# Reading a nanobody interface with an ANTAR domain-containing protein

The target is an ANTAR domain-containing protein from Streptomyces.

Target sequence: MEKTQLQRALSSRIVIEQAKGILAERWNATPDAAYDALRTYARARRLRISDCARHIIDQTLDTDEIPHV

Starting nanobody binder, numbered sequentially: QVQLVESGGGLVQAGDSLRLACAASGITENVGIMGWFRQAPGKEREYIARISRSGSRTYYADSVKGRYTISRDNAKNTAYLQMNSLKPEDTANYYCAAADLSYPPLSPGGLSYWGQGTQVTVSS

Modelled complex:
Amino acid sequence: MEKTQLQRALSSRIVIEQAKGILAERWNATPDAAYDALRTYARARRLRISDCARHIIDQTLDTDEIPHV
Amino acid sequence: QVQLVESGGGLVQAGDSLRLACAASGITENVGIMGWFRQAPGKEREYIARISRSGSRTYYADSVKGRYTISRDNAKNTAYLQMNSLKPEDTANYYCAAADLSYPPLSPGGLSYWGQGTQVTVSS
């Protein structure tokens, strides 16, 4: 297993956790509910969850554009 | 892939208004934010305005705040920059840029696509 692939997997998890925290805080929701909404959004658009997470962190995806309950 | 084409630049006098347009074409369904940069001769490129995909959030650099307005029309896949009360200091090449949610943010500001630029020259 190449070190670069492992580093990308760890980085992807870190950014997803960071995005979950941002969403949960803004929506007053649990992290699990935030994750489910993020995953649903990404799947509907055939996007990688980690890319959506990076865009949330970089403020290139507005959190108001993600449907949530 | 997405291509961005700017238009609306030109030569104007101080105090005039000008409206730039940035038309996106190609696979635009996952275009996120769109933004405007400018670069004057001998100066670094400046991020001057951006607008979220929905249009609900905007940002302006202090140098243009109150004089420039960014908007977008997603039915036309086009962002606009209304520039009022133009000053000679606004003379620059103006570039449009956009994020593509299909890819990780790879450049400053998470922007994946850049237009060729349109020149704005403001004479005194």
């Amino acid at each position: 297993m190449e070190k670069t692939q492992l580093q990308r997997a760890l980085s992807s998890r870190i950014v997803i956790e960071q995005a979950k925290g941002i969403l949960a805080e803004r929506w007053n929701a649990t992290p699990d509910a935030a994750y489910d909404a993020l995953r649903t959004y990404a799947r509907a658009r055939r996007l990688r969850i980690s890319d959506c997470a990076r865009h949330i962190i970089d403020q290139t995806l507005d959190t108001d554009e993600i449907p949530h309950v | 892939q997405v291509q961005l084409v700017e238009s609306g630049g030109g030569l104007v006098q101080a105090g005039d208004s000008l409206r730039l347009a940035c038309a996106a074409s190609g696979i635009t369904e996952n275009v996120g934010i769109m933004g405007w940069f400018r670069q004057a001769p001998g100066k670094e490129r400046e991020y001057i305005a951006r607008i979220s995909r929905s249009g609900s959030r905007t940002y302006y650099a202090d140098s243009v705040k109150g004089r420039y307005t960014i908007s977008r029309d997603n039915a036309k896949n086009t962002a606009y920059l209304q520039m009022n009360s133009l000053k000679p200091e606004d003379t620059a090449n103006y570039y449009c840029a956009a994020a593509d949610l299909s890819y990780p943010p790879l450049s400053p500001g998470g922007l994946s696509y850049w237009g060729q630029g349109t020149q704005v020259t403001v004479s005194s």

All structures and binding outcomes here are computed predictions, not measurements.

## CDR2 and the far end of CDR3

What happens when the binder's Arg57 goes to Lys in CDR2 and Gly109 to Phe in CDR3? Predicted binding is stronger, and this mutant becomes the current lead. Arg57 rests against the target's Asp62 and forms a salt bridge with it. Lys57 does the same and also pairs with target Asp64, a good charge match for this acidic stretch. Position 109 only grazes target Thr60, as Gly or Phe. The extra salt bridge may contribute, but neither edit can be credited alone.

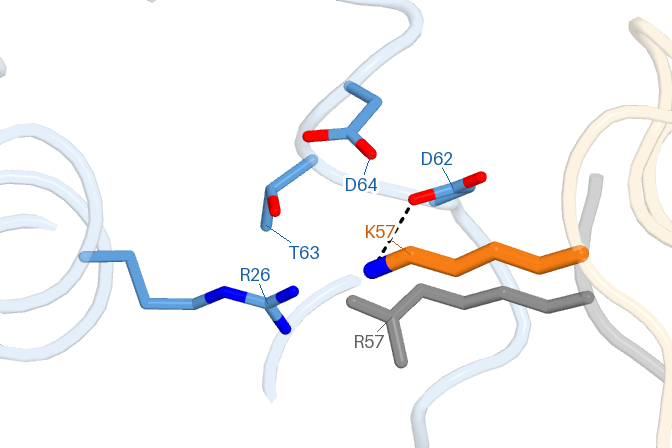
Arg57 to Lys, with the old side chain gray, the new one orange, and target Arg26, Asp62, Thr63 and Asp64 blue. The close-ups each come from a single predicted structure, whose polar contacts are dashed; the text goes by what most predictions agree on, which may be fewer bonds.

## CDR1 and CDR3 along the target's helix and loops

How does the binder fare with Asn30 to Asp in CDR1 and Pro105 to Asn in CDR3? The pair is predicted to be very damaging and is dropped. In the current lead, Asn30 lies against target Leu47, while Pro105 sits on a target helix at Arg54, His55 and Asp58. The mutant has no reliable modelled placement. Putting a charge beside leucine or giving up proline's rigid ring could each be costly.

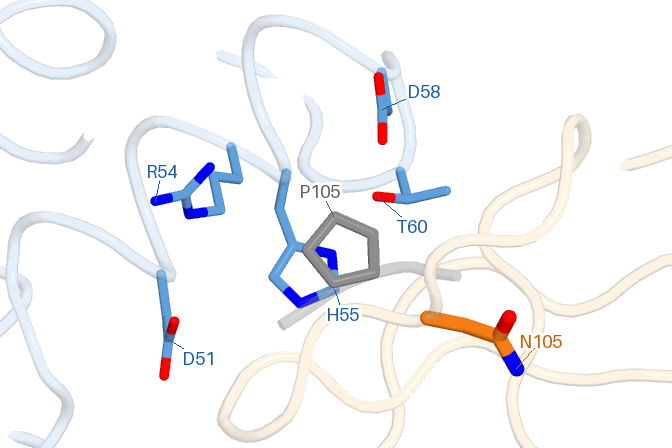
Pro105 to Asn, laid onto the earlier design's pose, near target Asp51, Arg54, His55 and Asp58.

What does Ile33 to Phe do in the binder's CDR1? Predicted binding is about the same, so Ile33 stays. Isoleucine touches target Thr60, whereas the larger ring spreads along the target loop from Gln59 to Asp62. Meanwhile, binder Ser54 stops resting against target Glu65, so the gain and loss may offset each other.

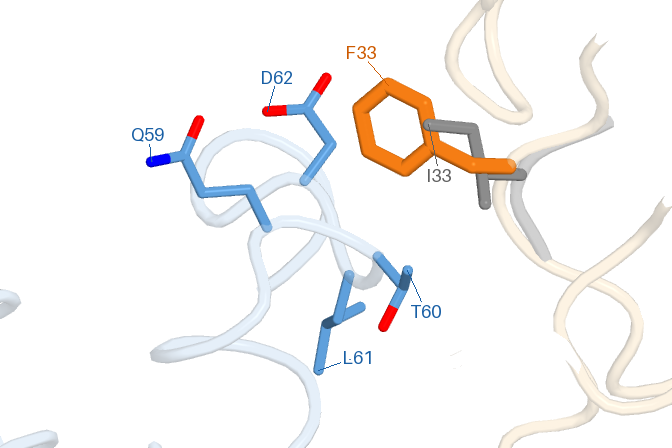
Ile33 to Phe beside target Gln59, Thr60, Leu61 and Asp62.

What follows from Asn30 to Leu in CDR1 together with Leu101 to Ile in CDR3? The calculation strongly disfavors this mutant, and the current lead stands. Both original binder residues contact target Leu47, and Leu101 also meets target His55 and Leu61. Although the replacements are hydrophobic, the mutant cannot be placed with confidence. Isoleucine branches closer to the backbone than leucine and might fit this patch poorly, but losing the amide at position 30 could also matter.

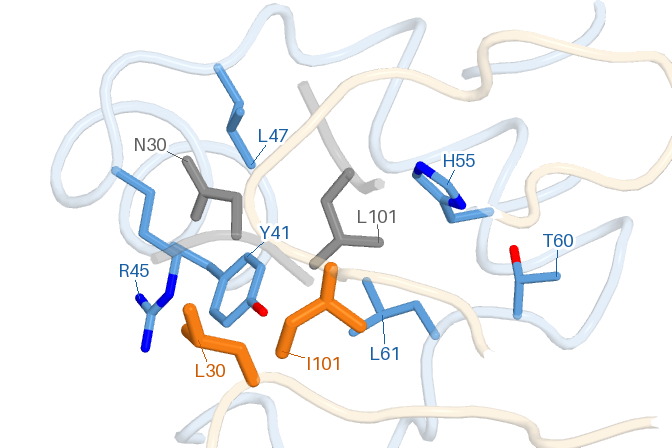
Leu101 to Ile and Asn30 to Leu, with target residues including Arg45, Leu47, His55 and Leu61.

## The CDR3 fringe and the contact with Glu65

Does Phe109 to Ile in the binder's CDR3 make a difference? It is expected to hurt, so Phe109 remains. Either side chain merely brushes target Thr60, and the contacts do not explain the result. An effect on the loop's own shape is one possibility.

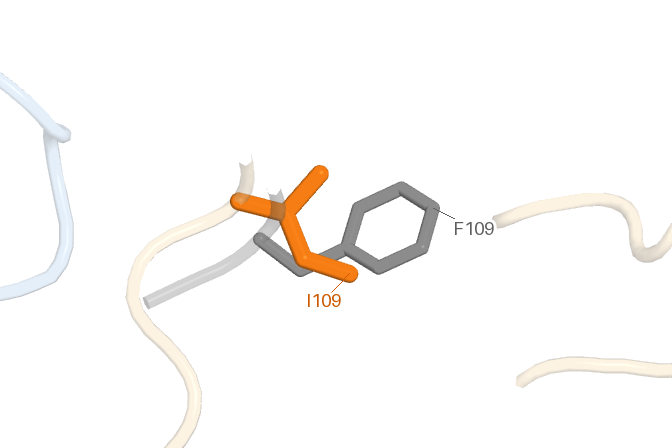
Phe109 to Ile, with no target residue close enough to be drawn.

What about the binder's Arg53 to Lys in CDR2 with Ser102 to Val in CDR3? Predicted binding is much weaker, and neither edit is kept. Arg53 leans on target Glu65 and shares a backbone hydrogen bond with it, while Ser102 hardly reaches target Leu47 and Asp51. The mutant yields no dependable binding geometry. Lysine preserves the charge, so the cause may lie in arginine's shape or in a branched valine disturbing CDR3.

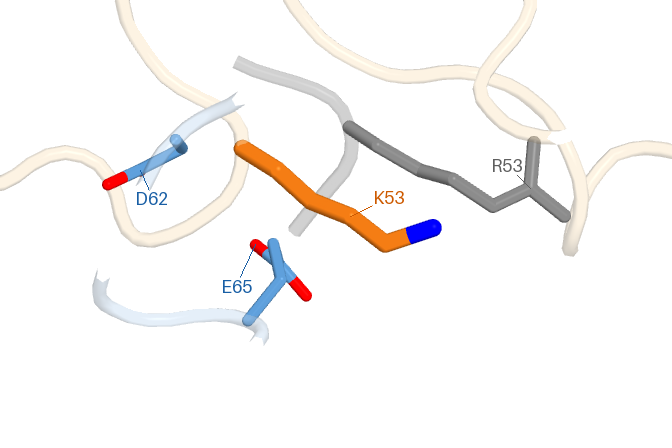
Arg53 to Lys near target Asp62 and Glu65.

## Around the target's Thr60

How does Ala99 to Val in the binder's CDR3 turn out? It is predicted to be highly advantageous, and the mutant takes over as the current lead. Both residues sit against target Thr60, but valine offers more nonpolar surface and may fill the space better. Elsewhere, binder Asn30 gains a hydrogen bond to the backbone of target Arg45, and binder Asp100 loses its backbone hydrogen bond to target His55. This suggests that a small edit can resettle neighboring loops.

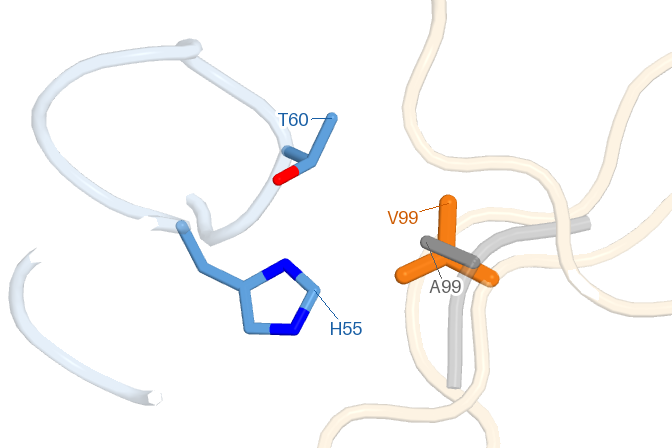
Ala99 to Val beside target His55 and Thr60.

And Ile33 to Ala in the binder's CDR1? This edit is expected to hurt badly and is discarded. Isoleucine reaches target Thr60, whereas alanine keeps no consistent contact with the target. A lone methyl group is probably too short to span the gap.

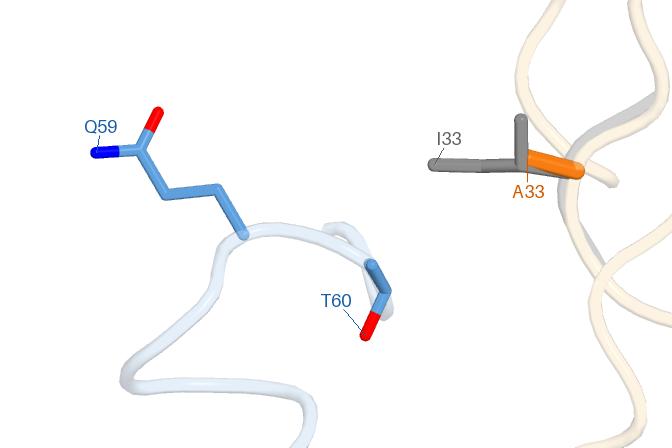
Ile33 to Ala near target Gln59 and Thr60.

## The acidic stretch and the Leu47 patch

What comes of the binder's Lys57 to Leu in CDR2 plus Leu101 to Ile in CDR3? The pair is heavily disfavored by the calculation and is set aside. Leu57 still touches target Asp62 and removes a positive charge near target Arg26, but it cannot form the salt bridges to Asp62 and Asp64. Ile101 retains target Leu47, His55 and Leu61 and adds Tyr41. Binder Asn30 loses its bond to target Arg45, and binder Ser54 its packing against target Glu65. The missing salt bridges are a plausible cause, though neither edit is tested alone.

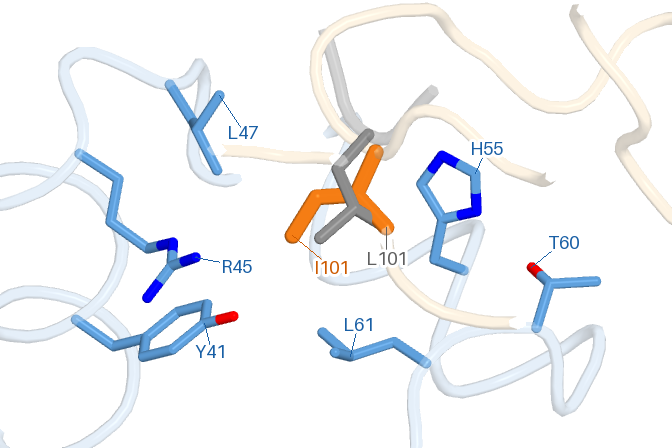
Leu101 to Ile among target residues including Tyr41, Leu47, His55 and Leu61.

What is the effect of Asn30 to Phe in the binder's CDR1? Predicted binding is far weaker, so Asn30 is retained. The ring still lies against target Leu47, but it cannot reproduce asparagine's hydrogen bond to the backbone of target Arg45. Despite its hydrophobic neighbor, this site appears to suit a small, neutral amide.

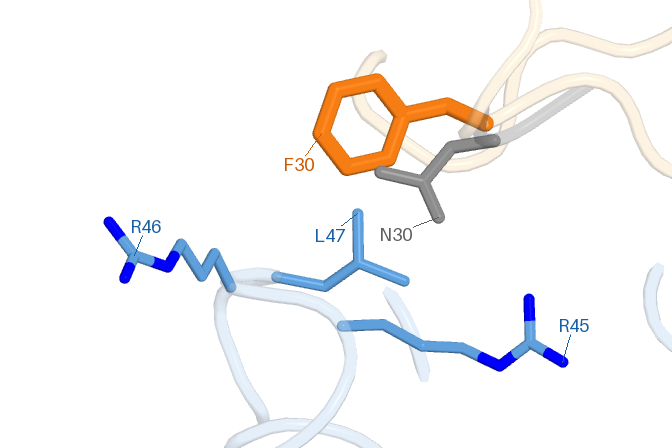
Asn30 to Phe beside target Arg45, Arg46 and Leu47.

## CDR3 over the His55 helix

How does Asn30 to Phe behave alongside Pro105 to Ala in the binder's CDR3? The combination is predicted to be severely damaging, leaving the current lead in place. The edits remove both the amide that bonds to target Arg45 and the ring that covers target Arg54, His55 and Asp58, and no trustworthy complex emerges. Because Phe30 is already strongly disfavored alone, this says little about Ala105.

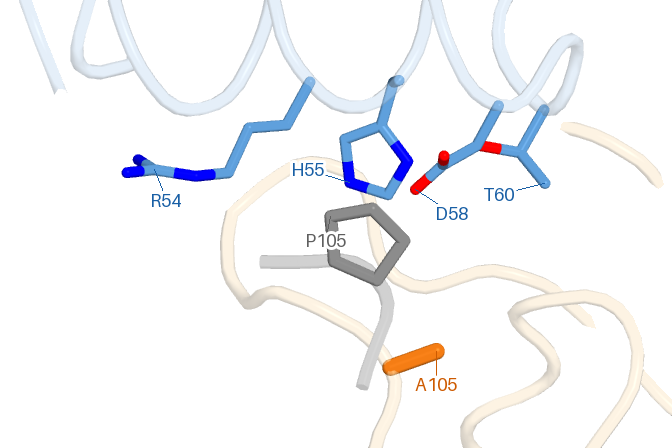
Pro105 to Ala near target Arg54, His55, Asp58 and Thr60.

What if the binder's CDR3 takes both Val99 to Ala and Tyr103 to Pro? The calculation sharply disfavors the mutant, which is not carried forward. Its position on the target is uncertain. The first edit reverses the favored valine at target Thr60. The second replaces a residue that makes a backbone hydrogen bond to target His55. Proline lacks a backbone NH and restricts loop shape, so it may add to the cost.

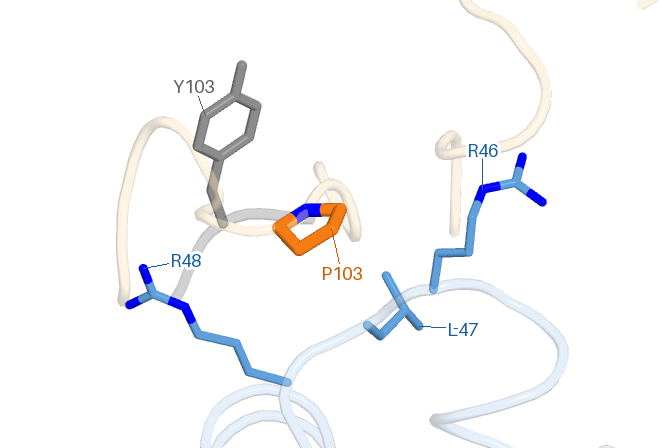
Tyr103 to Pro, laid onto the earlier design's pose, with target Arg46, Leu47 and Arg48.

## The target from Thr60 to Glu65

Where do Arg53 to Tyr in CDR2 and Val99 to Ala in CDR3 leave the binder? Predicted binding is weaker, and the current lead is unchanged. Tyr53 keeps the backbone hydrogen bond to target Glu65 but loses arginine's packing there, and Ala99 still meets target Thr60. Binder Ser54 gains a hydrogen bond to Glu65, and binder Asp100 recovers its backbone bond to target His55. These bonds apparently fail to compensate, and losing valine could by itself account for the decline.

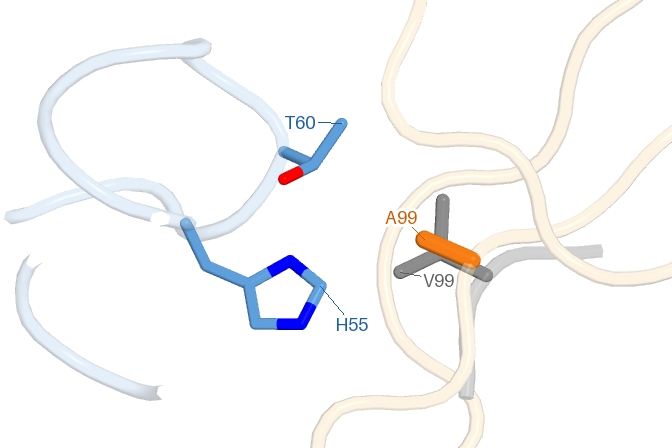
Val99 to Ala beside target His55 and Thr60.

How do the binder's Ser54 to Tyr in CDR2 and Val99 to Leu in CDR3 work together? They are expected to hurt greatly, and both are dropped. Tyr54 still touches target Glu65, but the backbone hydrogen bonds to it from binder positions 53 and 54 disappear. Leu99 reaches target His55 as well as Thr60. Either larger side chain could be pushing the loops out of position.

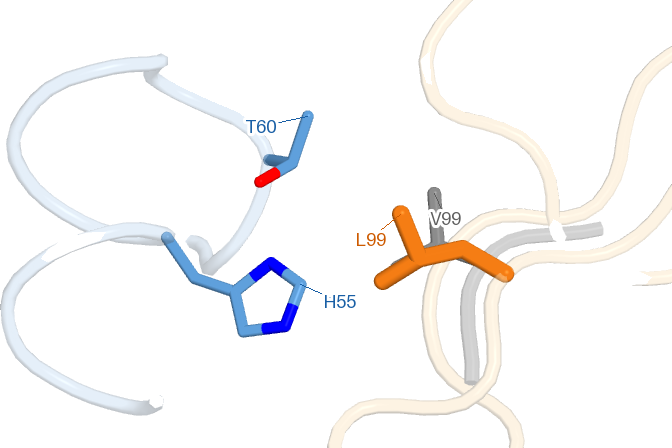
Val99 to Leu next to target His55 and Thr60.

What does Ser52 to Ala change in the binder's CDR2? It is predicted to be tolerated, with no clear gain, so Ser52 stays. Serine only skims target Asp62 and Glu65 in the current lead, while alanine settles against Asp62. Binder Ser54 loses its backbone hydrogen bond and packing with Glu65, which suggests that those contacts are dispensable or offset here.

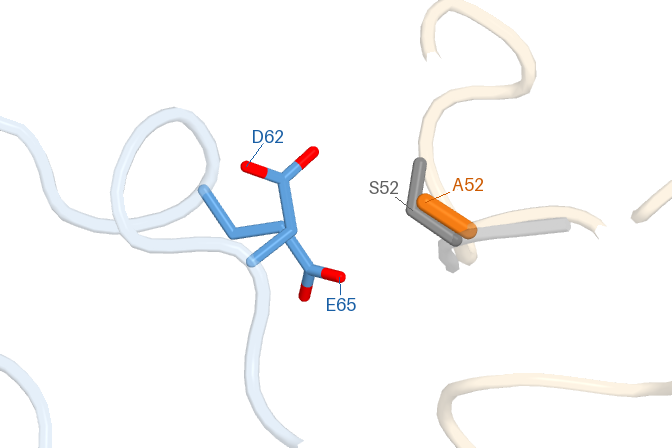
Ser52 to Ala near target Asp62 and Glu65.

How does Ile33 to Phe in CDR1 fare in a binder that carries Val99? Predicted binding is stronger, making this mutant the current lead. Where isoleucine touches only target Thr60, the broad ring covers Thr60, Leu61 and Asp62, and no contact is lost elsewhere. The same edit makes little difference with Ala99. Since positions 33 and 99 both meet Thr60, valine may seat the loops so that the ring fits without disturbing CDR2.

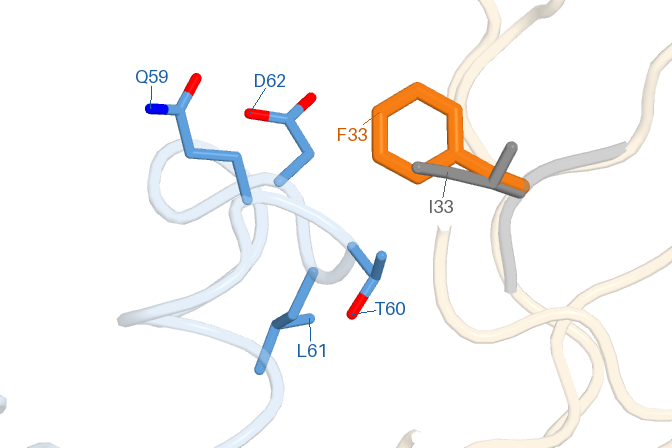
Ile33 to Phe with target Gln59, Thr60, Leu61 and Asp62.

## The interface as a whole

The best design overall carries Ile33 to Phe, Arg57 to Lys, Ala99 to Val and Gly109 to Phe. Its predicted binding is far stronger than the starting nanobody's, and its interface is modelled with confidence.

Final sequence: QVQLVESGGGLVQAGDSLRLACAASGITENVGFMGWFRQAPGKEREYIARISRSGSKTYYADSVKGRYTISRDNAKNTAYLQMNSLKPEDTANYYCAAVDLSYPPLSPFGLSYWGQGTQVTVSS

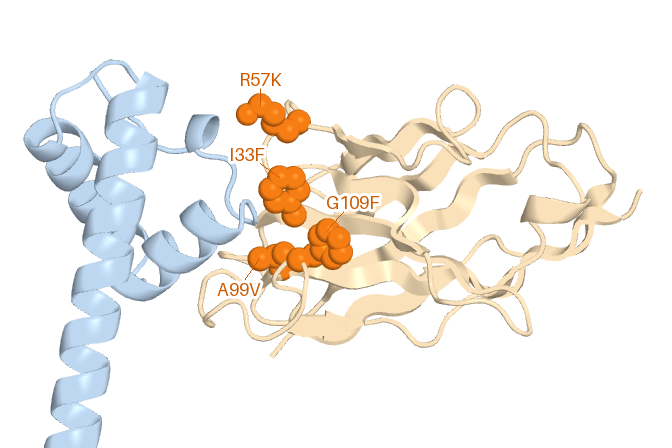
The whole final complex, with the target pale blue, the binder pale orange and the side chains that differ from the start as orange spheres.

The predictions favor hydrophobic cover for the target loop around Thr60, supplied by valine at binder position 99 and, alongside it, phenylalanine at 33. Binder Leu101 spans target Leu47, His55 and Leu61, while binder Tyr103, Pro104 and Pro105 follow the target helix from Asp51 to Asp58. These CDR3 residues look worth preserving, although none is edited alone. Phenylalanine is also preferred to isoleucine at binder position 109, despite minimal contact.

On either side, the predictions favor polar partners. Binder Asn30 bonds to the backbone of target Arg45, and a positive side chain at binder position 57 pairs with target Asp62 and Asp64. In the final model, binder Ser52 and Ser56 hydrogen bond to target Asp62, and binder Arg53 and Ser54 to target Glu65.

The clearest things to avoid in the binder are alanine at 33 or 99 and phenylalanine at 30. Removing the charge at 57, enlarging 54, going beyond valine at 99, replacing Arg53, and adding or removing CDR3 prolines all occur in disfavored mutants, but always with a second edit, so their individual costs remain uncertain.